# Editing a minibinder against a bacterial nucleotidyl transferase domain protein

The target is a bacterial polymerase nucleotidyl transferase domain-containing protein.

Target sequence: MRKEEVLALLRSRWPELCALGVAELYLFGSLARGEARPRSDVDLLVAFATPPGFEGYWRVKEFLESLLGRPVDLVMKGALKPWAVSEVLGEAVRVA

Starting binder sequence: SRRLRFLLELLEEIRDFISPDVYDRFLRAVEAAEDDEDDEEYEREFDALFEIYQEYKRANRFR

Co-folded model of the target and the binder:
Amino acid sequence: MRKEEVLALLRSRWPELCALGVAELYLFGSLARGEARPRSDVDLLVAFATPPGFEGYWRVKEFLESLLGRPVDLVMKGALKPWAVSEVLGEAVRVA
Amino acid sequence: SRRLRFLLELLEEIRDFISPDVYDRFLRAVEAAEDDEDDEEYEREFDALFEIYQEYKRANRFR
Repeated sequence: MRKEEVLALLRSRWPELCALGVAELYLFGSLARGEARPRSDVDLLVAFATPPGFEGYWRVKEFLESLLGRPVDLVMKGALKPWAVSEVLGEAVRVA
Repeated sequence: SRRLRFLLELLEEIRDFISPDVYDRFLRAVEAAEDDEDDEEYEREFDALFEIYQEYKRANRFR
């Protein structure tokens, strides 16, 4: 699945992601760099409007995996140190 | 379930970061949730496990 296809799918379902508590979503990693292999995981960075708990995180991860038909490495922005956030955002493409 | 299997993977990843007593507490909660028809009563334990995992990943994130 190509970067543009992943972005289009995610953007098409943005209202549902918002309803699940998502405030920001970014594509990063090999897909964002155009280096993805056919079986690559999809790397997504997420910020929630309020702390999601495990259940809130799991619902978004499950929704994304069902939508994209492949494993998602869902990283919480708040779980990264500031320098790591800067590095990820340096290659990331914002979904919405 | 995929959800509970994911929690076990998180727990094993942080095993050496936490005490044996804390490990056993979380393991019992996940195992009990597998046996229980209603596993929502373990949400507080799962939140605690997930928070510790997030702290662990913050300290050990690959870059």

All structures and binding outcomes here are computed predictions, and none has been measured in an experiment.

## 1. F46Y and F50Y

With F46Y and F50Y in the binder's third helix, predicted binding is greatly reduced from the starting design, which remains the baseline. Both rings still lie against target F54, and Y50 keeps target G53 and Y57. However, Y50 loses target M76, and binder Q54 loses target A79. Each edit adds only a hydroxyl, so this largely nonpolar patch may accommodate polar groups poorly, though either edit could be responsible.

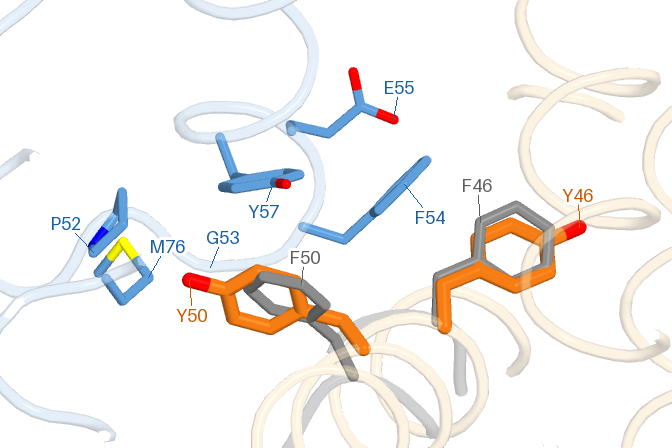
F46Y and F50Y, with old side chains in gray, new ones in orange, and target residues including G53, F54, Y57 and M76 in blue. These views use one predicted model apiece and draw its polar contacts as dashes; the text counts only contacts that most of the models share.

## 2. R3Y and F6T

This mutant carries R3Y and F6T in the first helix and is predicted to bind far worse. In the baseline, binder R3 rests on target F54 and W58 and forms a salt bridge with target E55, while binder F6 touches target F54, Y57, W58 and K61. The mutant cannot be placed reliably, so its contacts are unknown. Removing a charge and a large hydrophobic side chain together plausibly undermines this helix's hold.

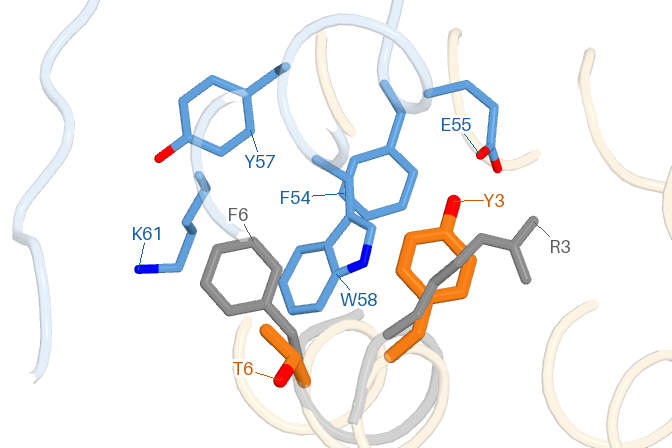
R3Y and F6T, overlaid on the baseline pose beside target F54, E55, Y57, W58 and K61.

## 3. R3Y and R61L

Pairing R3Y with R61L, in the binder's tail loop, is strongly disfavored by the calculation. Y3 lies against target F54, E55 and W58, but a neutral ring cannot form arginine's salt bridge. Neighboring binder R2 also loses target W58 and its salt bridge to target E65. L61 settles on target V75, which R61 only grazed, and binder L10 reaches target F54, but this added packing apparently does not compensate.

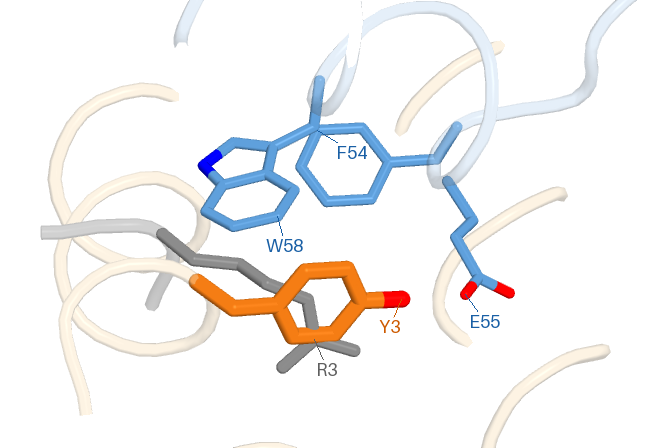
R3Y beside target F54, E55 and W58.

## 4. F6Y and F50T

F6Y and F50T are predicted to weaken binding severely. The original phenylalanines approach target F54 and Y57 from different binder helices, and the mutant has no dependable pose. One edit adds a hydroxyl and the other replaces a ring with a small polar side chain, so either might disrupt this shared hydrophobic cluster.

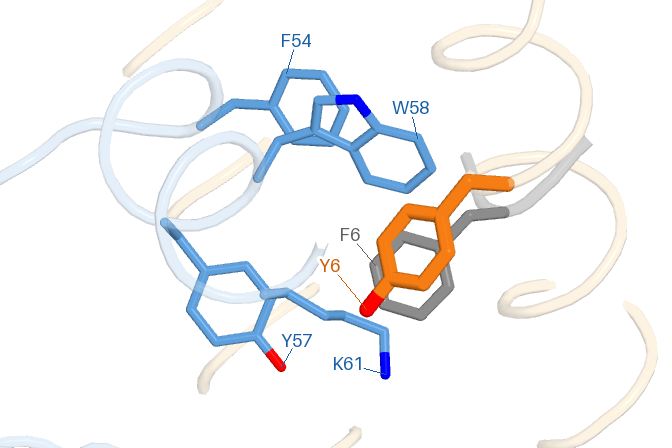
F6Y among target F54, Y57, W58 and K61.

## 5. F50R and R63S

Predicted binding falls sharply with F50R and R63S. In the baseline, F50 covers target G53, F54, Y57 and M76, and the binder's terminal R63 pairs with target E87. No trustworthy arrangement emerges for the mutant. Burying a charge in the nonpolar site is a likely cost, but it cannot be separated from removing the tail's charge.

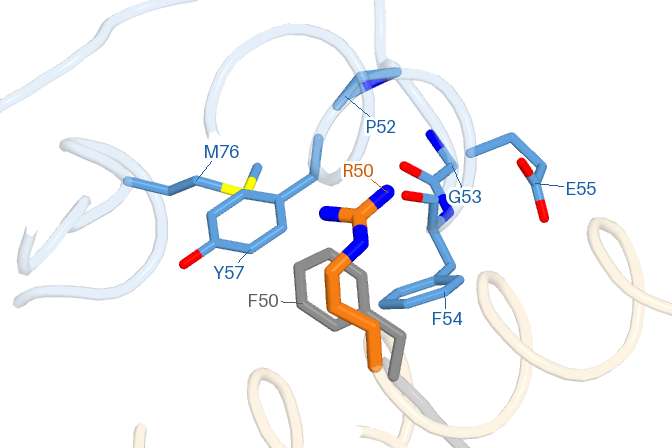
F50R, superimposed on the baseline pose near target G53, F54, Y57 and M76.

## 6. R3Y and R63Q

The mutant combining R3Y and R63Q is predicted to bind much worse. Y3 keeps nearby packing but gives up the salt bridge to target E55, and Q63 merely brushes target W83 instead of pairing with target E87. Binder R2 loses target E65, and binder F46 leaves target F54. Binder L10 gains target F54 and binder F62 gains target F28 and V75, which again suggests that scattered new packing is a poor substitute for the lost contacts.

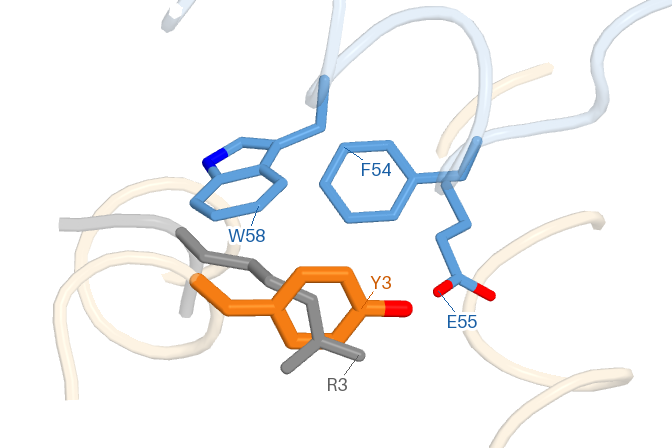
R3Y with target F54, E55 and W58 around it.

## 7. L7I and F50L

L7I and F50L reduce predicted binding. I7, in the first helix, touches target F54 as leucine did. L50 retains target F54 and Y57 but no longer reaches target G53 or M76. Binder Q54 now touches target M76 and hydrogen-bonds to its backbone, while binder R2 loses target W58 and E65 and binder R58 loses target A79. Keeping both side chains hydrophobic may limit the damage, although leucine covers less of the patch than phenylalanine.

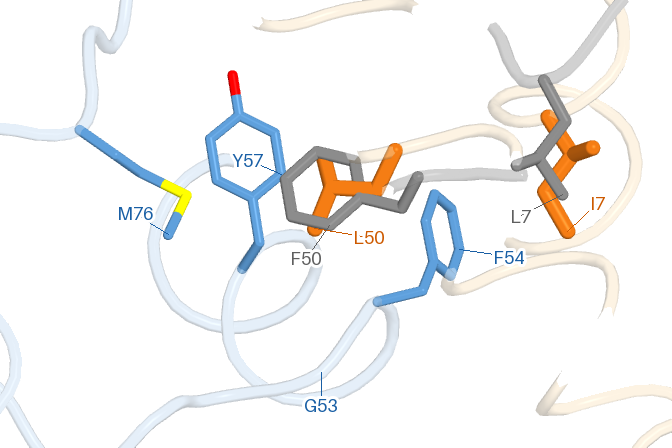
L7I and F50L near target G53, F54, Y57 and M76.

## 8. R3P and L7Y

The calculation strongly disfavors R3P with L7Y. P3 still meets target F54 and W58, and Y7 meets target F54, but the salt bridge to target E55 disappears, as do those from binder R2 to target E62 and E65. Gains elsewhere include a salt bridge from binder K57 to target D73. Losing the first helix's charge pairing probably matters, and proline could also alter how that helix begins.

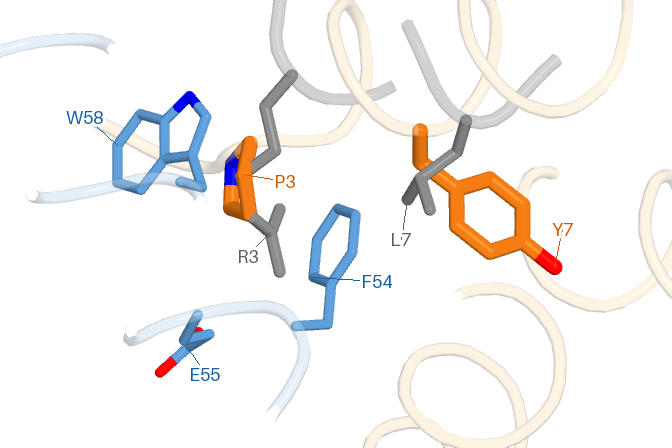
R3P and L7Y beside target F54, E55 and W58.

## 9. L7F and D47V

With L7F and D47V, the binder is predicted to bind far worse. In the baseline, L7 contacts target F54, and D47, in the third helix, hydrogen-bonds to that residue's backbone. Valine's side chain cannot make this bond, and a ring at position 7 might crowd the site. The mutant's placement is too uncertain to check either explanation.

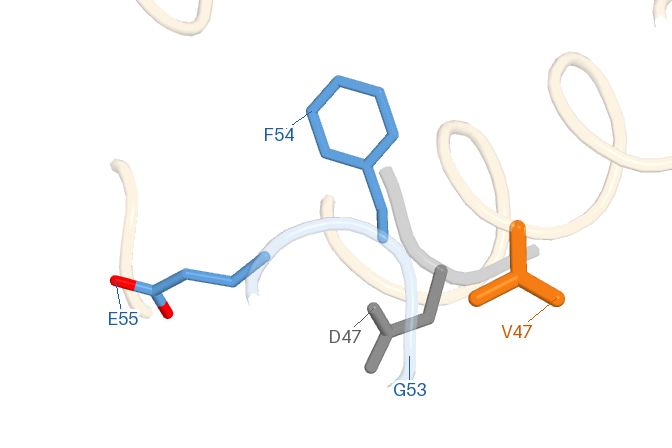
D47V next to target G53, F54 and E55.

## 10. R3Y and L7I

R3Y together with L7I greatly reduces predicted binding. Y3 touches target E55 and W58 but loses target F54 and the salt bridge, while I7 stays on target F54. The surrounding packing shifts: binder L10 and L49 gain target F54, binder F46 loses it, and binder F6 loses target Y57. Binder R2 also parts from target E65. The rearranged cluster seems unable to make up for the missing charge pairs.

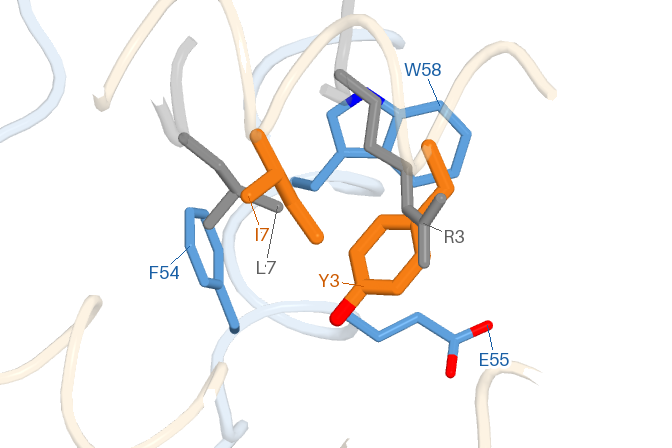
R3Y and L7I alongside target F54, E55 and W58.

## 11. R3E and F50Y

R3E and F50Y are predicted to weaken binding greatly, and the model finds no convincing pose. R3E puts a negative charge where arginine paired with target E55, probably turning attraction into repulsion. F50Y adds a hydroxyl to the ring that lay against target Y57 and M76, and may contribute too.

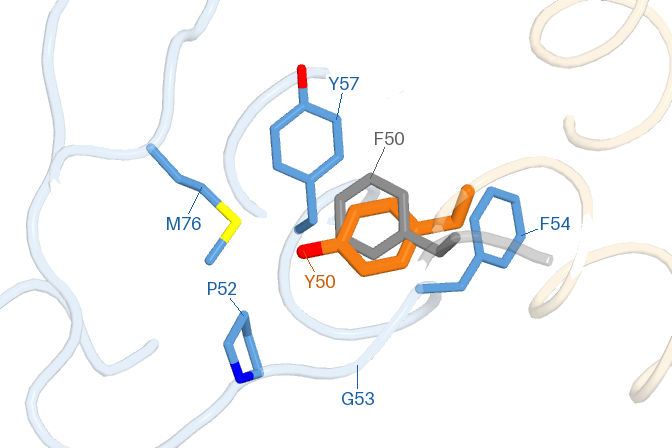
F50Y near target G53, F54, Y57 and M76.

## 12. L10M and E43R

Predicted binding is improved by L10M and E43R, and both edits enter the baseline. In the first helix, L10 had no consistent target contact, whereas the longer, flexible M10 reaches target F54. In the third helix, E43 sat against the like-charged target E55. R43 has no stable partner, so any benefit there probably comes from relieving repulsion. Binder R58 also gains a hydrogen bond to the backbone of target L80. Either edit, or both, could account for the improvement.

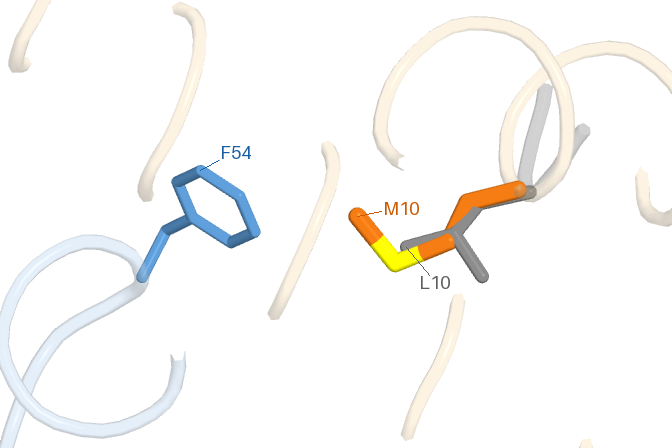
L10M beside target F54.

## 13. R2E and R3Y

Against the updated baseline, R2E with R3Y is predicted to bind much worse. E2 still touches target W58, but the salt bridges to target E62 and E65 give way to a like-charge approach to E62. Y3 keeps target F54 and W58 without pairing with target E55. Farther away, binder R58 loses its backbone hydrogen bonds to the target, although binder R61 gains a salt bridge to target D43. The acidic face of the target helix appears to need positive partners.

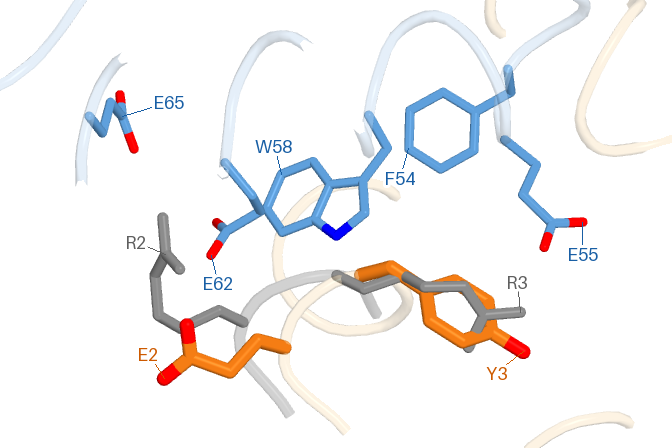
R2E and R3Y facing target F54, E55, W58, E62 and E65.

## 14. F6L and K57V

F6L and K57V are predicted to strengthen binding, and both are carried into the baseline. L6 keeps target F54, W58 and K61 but gives up target Y57, which binder M10 now contacts. The smaller leucine may leave room for the methionine. V57, in the third helix, only skims target A79 and L80, much as lysine skimmed A79. Binder F62 gains target F28, while binder R61 loses target V75 and L80 and binder R58 loses its bond to target G78. These mixed changes do not reveal which edit helps.

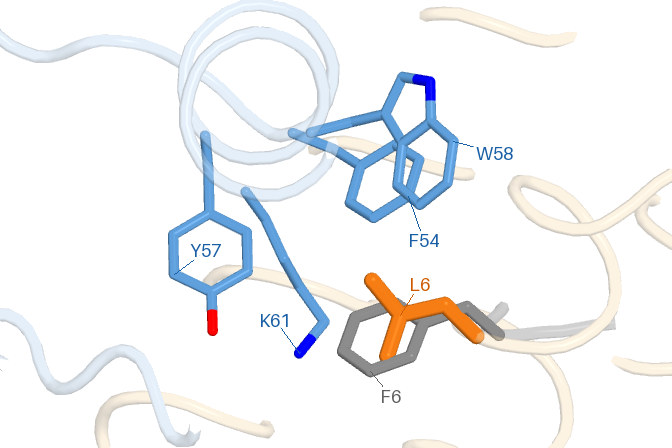
F6L among target F54, Y57, W58 and K61.

## 15. R3Y and E55R

The binder edits R3Y and E55R are heavily disfavored by the calculation. Binder position 55, in the third helix, makes no lasting target contact as either residue. Y3 stays on target F54 and W58 but loses the target's own E55. Binder M10 loses target Y57, and binder R58 trades target A79 and L80 for a salt bridge to target D73. The result fits a need for arginine at position 3, though E55R could act indirectly.

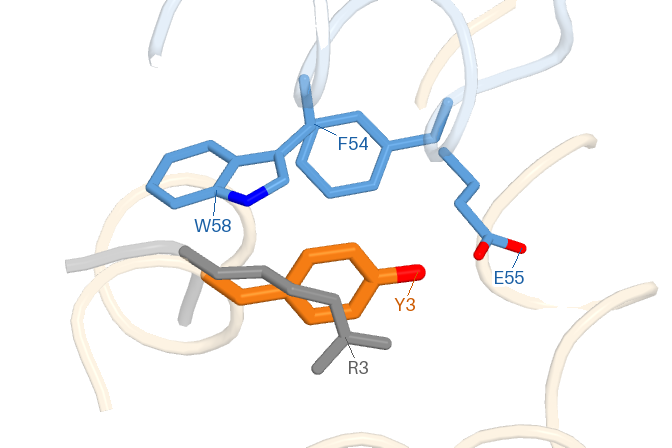
R3Y next to target F54, E55 and W58.

## 16. R3Y and F46M

Predicted binding drops steeply with R3Y and F46M. Y3 again lacks the salt bridge to target E55, and binder R2 slips off target W58. M46 makes only glancing contact with target F54, where phenylalanine packed against it. Methionine is hydrophobic but may not reproduce the ring's broad surface.

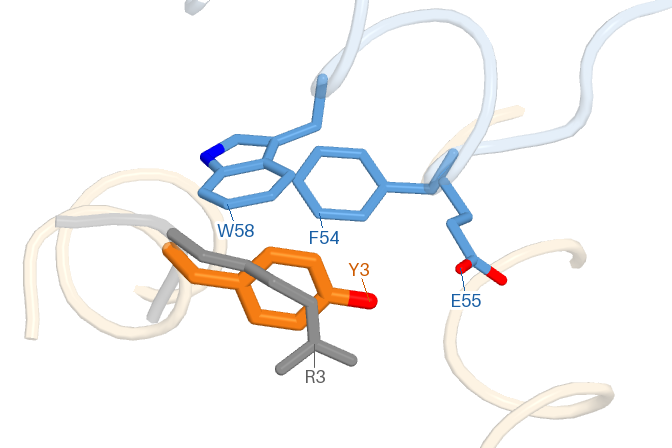
R3Y shown with target F54, E55 and W58.

## 17. L6M and F50R

The mutant bearing L6M and F50R is predicted to bind far worse and cannot be positioned with confidence. Methionine preserves the hydrophobic character of L6, which touched target F54, W58 and K61. Arginine brings a charge to the nonpolar patch that F50 covered. F50R is the likelier cause, given the similar result in mutant 5, but neither mutant isolates it.

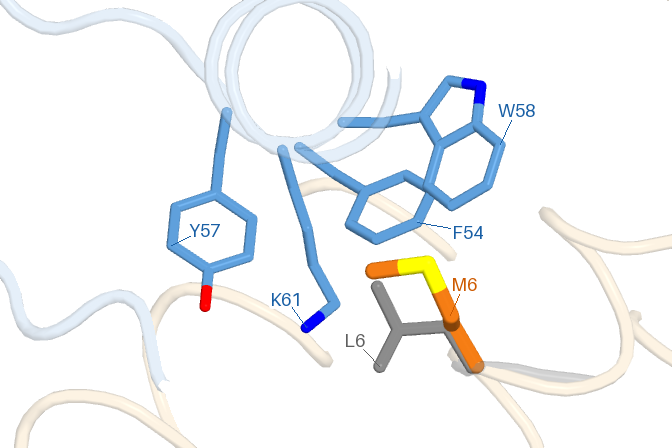
L6M, laid over the baseline pose near target F54, Y57, W58 and K61.

## 18. R3Y and F50Y

Combining R3Y and F50Y is predicted to weaken binding markedly, leaving the mutant far behind the baseline. Y3 loses target E55 and Y50 loses target M76, although binder Q54 picks up the latter. Binder R2 also loses target W58 and E65, and binder F46 loses target F54. Both tyrosines still touch aromatic target residues, suggesting that aromatic contact alone is not enough.

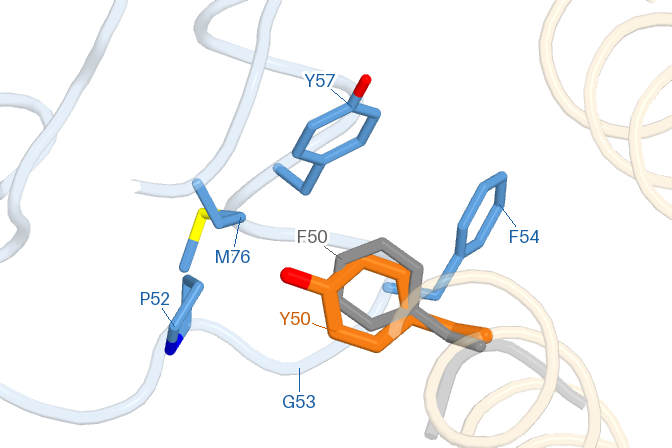
F50Y beside target G53, F54, Y57 and M76.

## 19. F46Y and F50Q

With F46Y and F50Q, predicted binding is greatly reduced. Both original rings lay against target F54, with F50 extending to target G53, Y57 and M76. The mutant has no reliable pose to inspect, but a hydroxyl and an amide plausibly make this face of the third helix too polar.

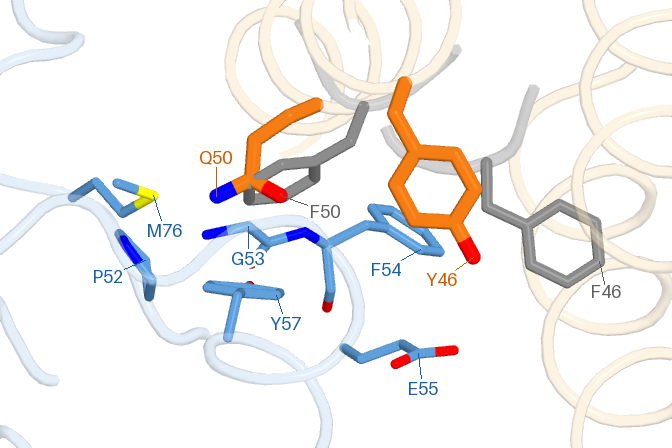
F46Y and F50Q near target G53, F54, Y57 and M76.

## What this target wants from a binder

The best design is mutant 14, which carries F6L, L10M, E43R and K57V and is predicted to bind far better than the starting design.

Final binder sequence: SRRLRLLLEMLEEIRDFISPDVYDRFLRAVEAAEDDEDDEEYRREFDALFEIYQEYVRANRFR

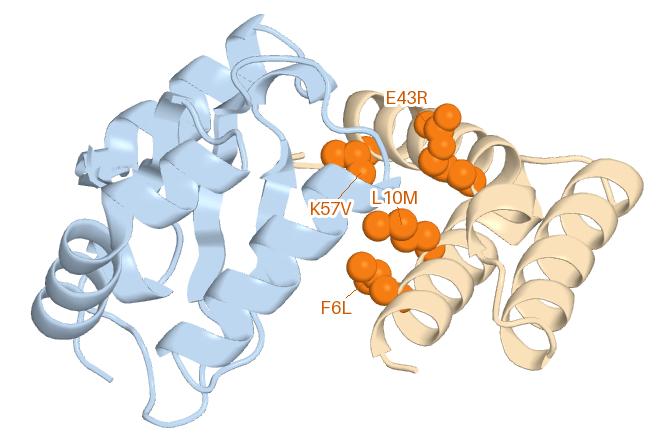
The final complex, with the target in pale blue, the binder in pale orange, and the side chains changed by F6L, L10M, E43R and K57V as orange spheres.

The predictions favor a hydrophobic cluster around target F54, formed by binder L6, L7, M10, F46 and F50 and extending to target Y57, W58 and M76. Leucine at position 6 works alongside methionine at 10, so the largest side chain is not always preferred. Leucine is the favored choice at 7 and phenylalanine at 46 and 50, with aspartate at 47 to hydrogen-bond to the target F54 backbone.

Beside this cluster, the predictions favor arginines at binder positions 2 and 3, which can lie against target W58 while pairing with target E65 and E55, respectively. They also favor the design without an acid at binder position 43. At the other end of the interface, binder Q54 and R58 contact target A79, and R58 also touches target K81 and bonds to the target L80 backbone. Binder R61 pairs with target D73, and binder F62 nestles among target F28, L80, A84 and V88. The side-chain preferences in this region are little explored.

Because the edits come in pairs, these rules for single positions are inferences. The calculations argue against removing or reversing the positive charges at binder positions 2 and 3, putting polar, charged or smaller side chains at 50, and giving up the ring packing at 46 or the hydrogen bond at 47. Tyrosine deserves particular caution: although the target patch is aromatic, every mutant placing it at binder position 3, 6, 7, 46 or 50 is predicted to bind far worse.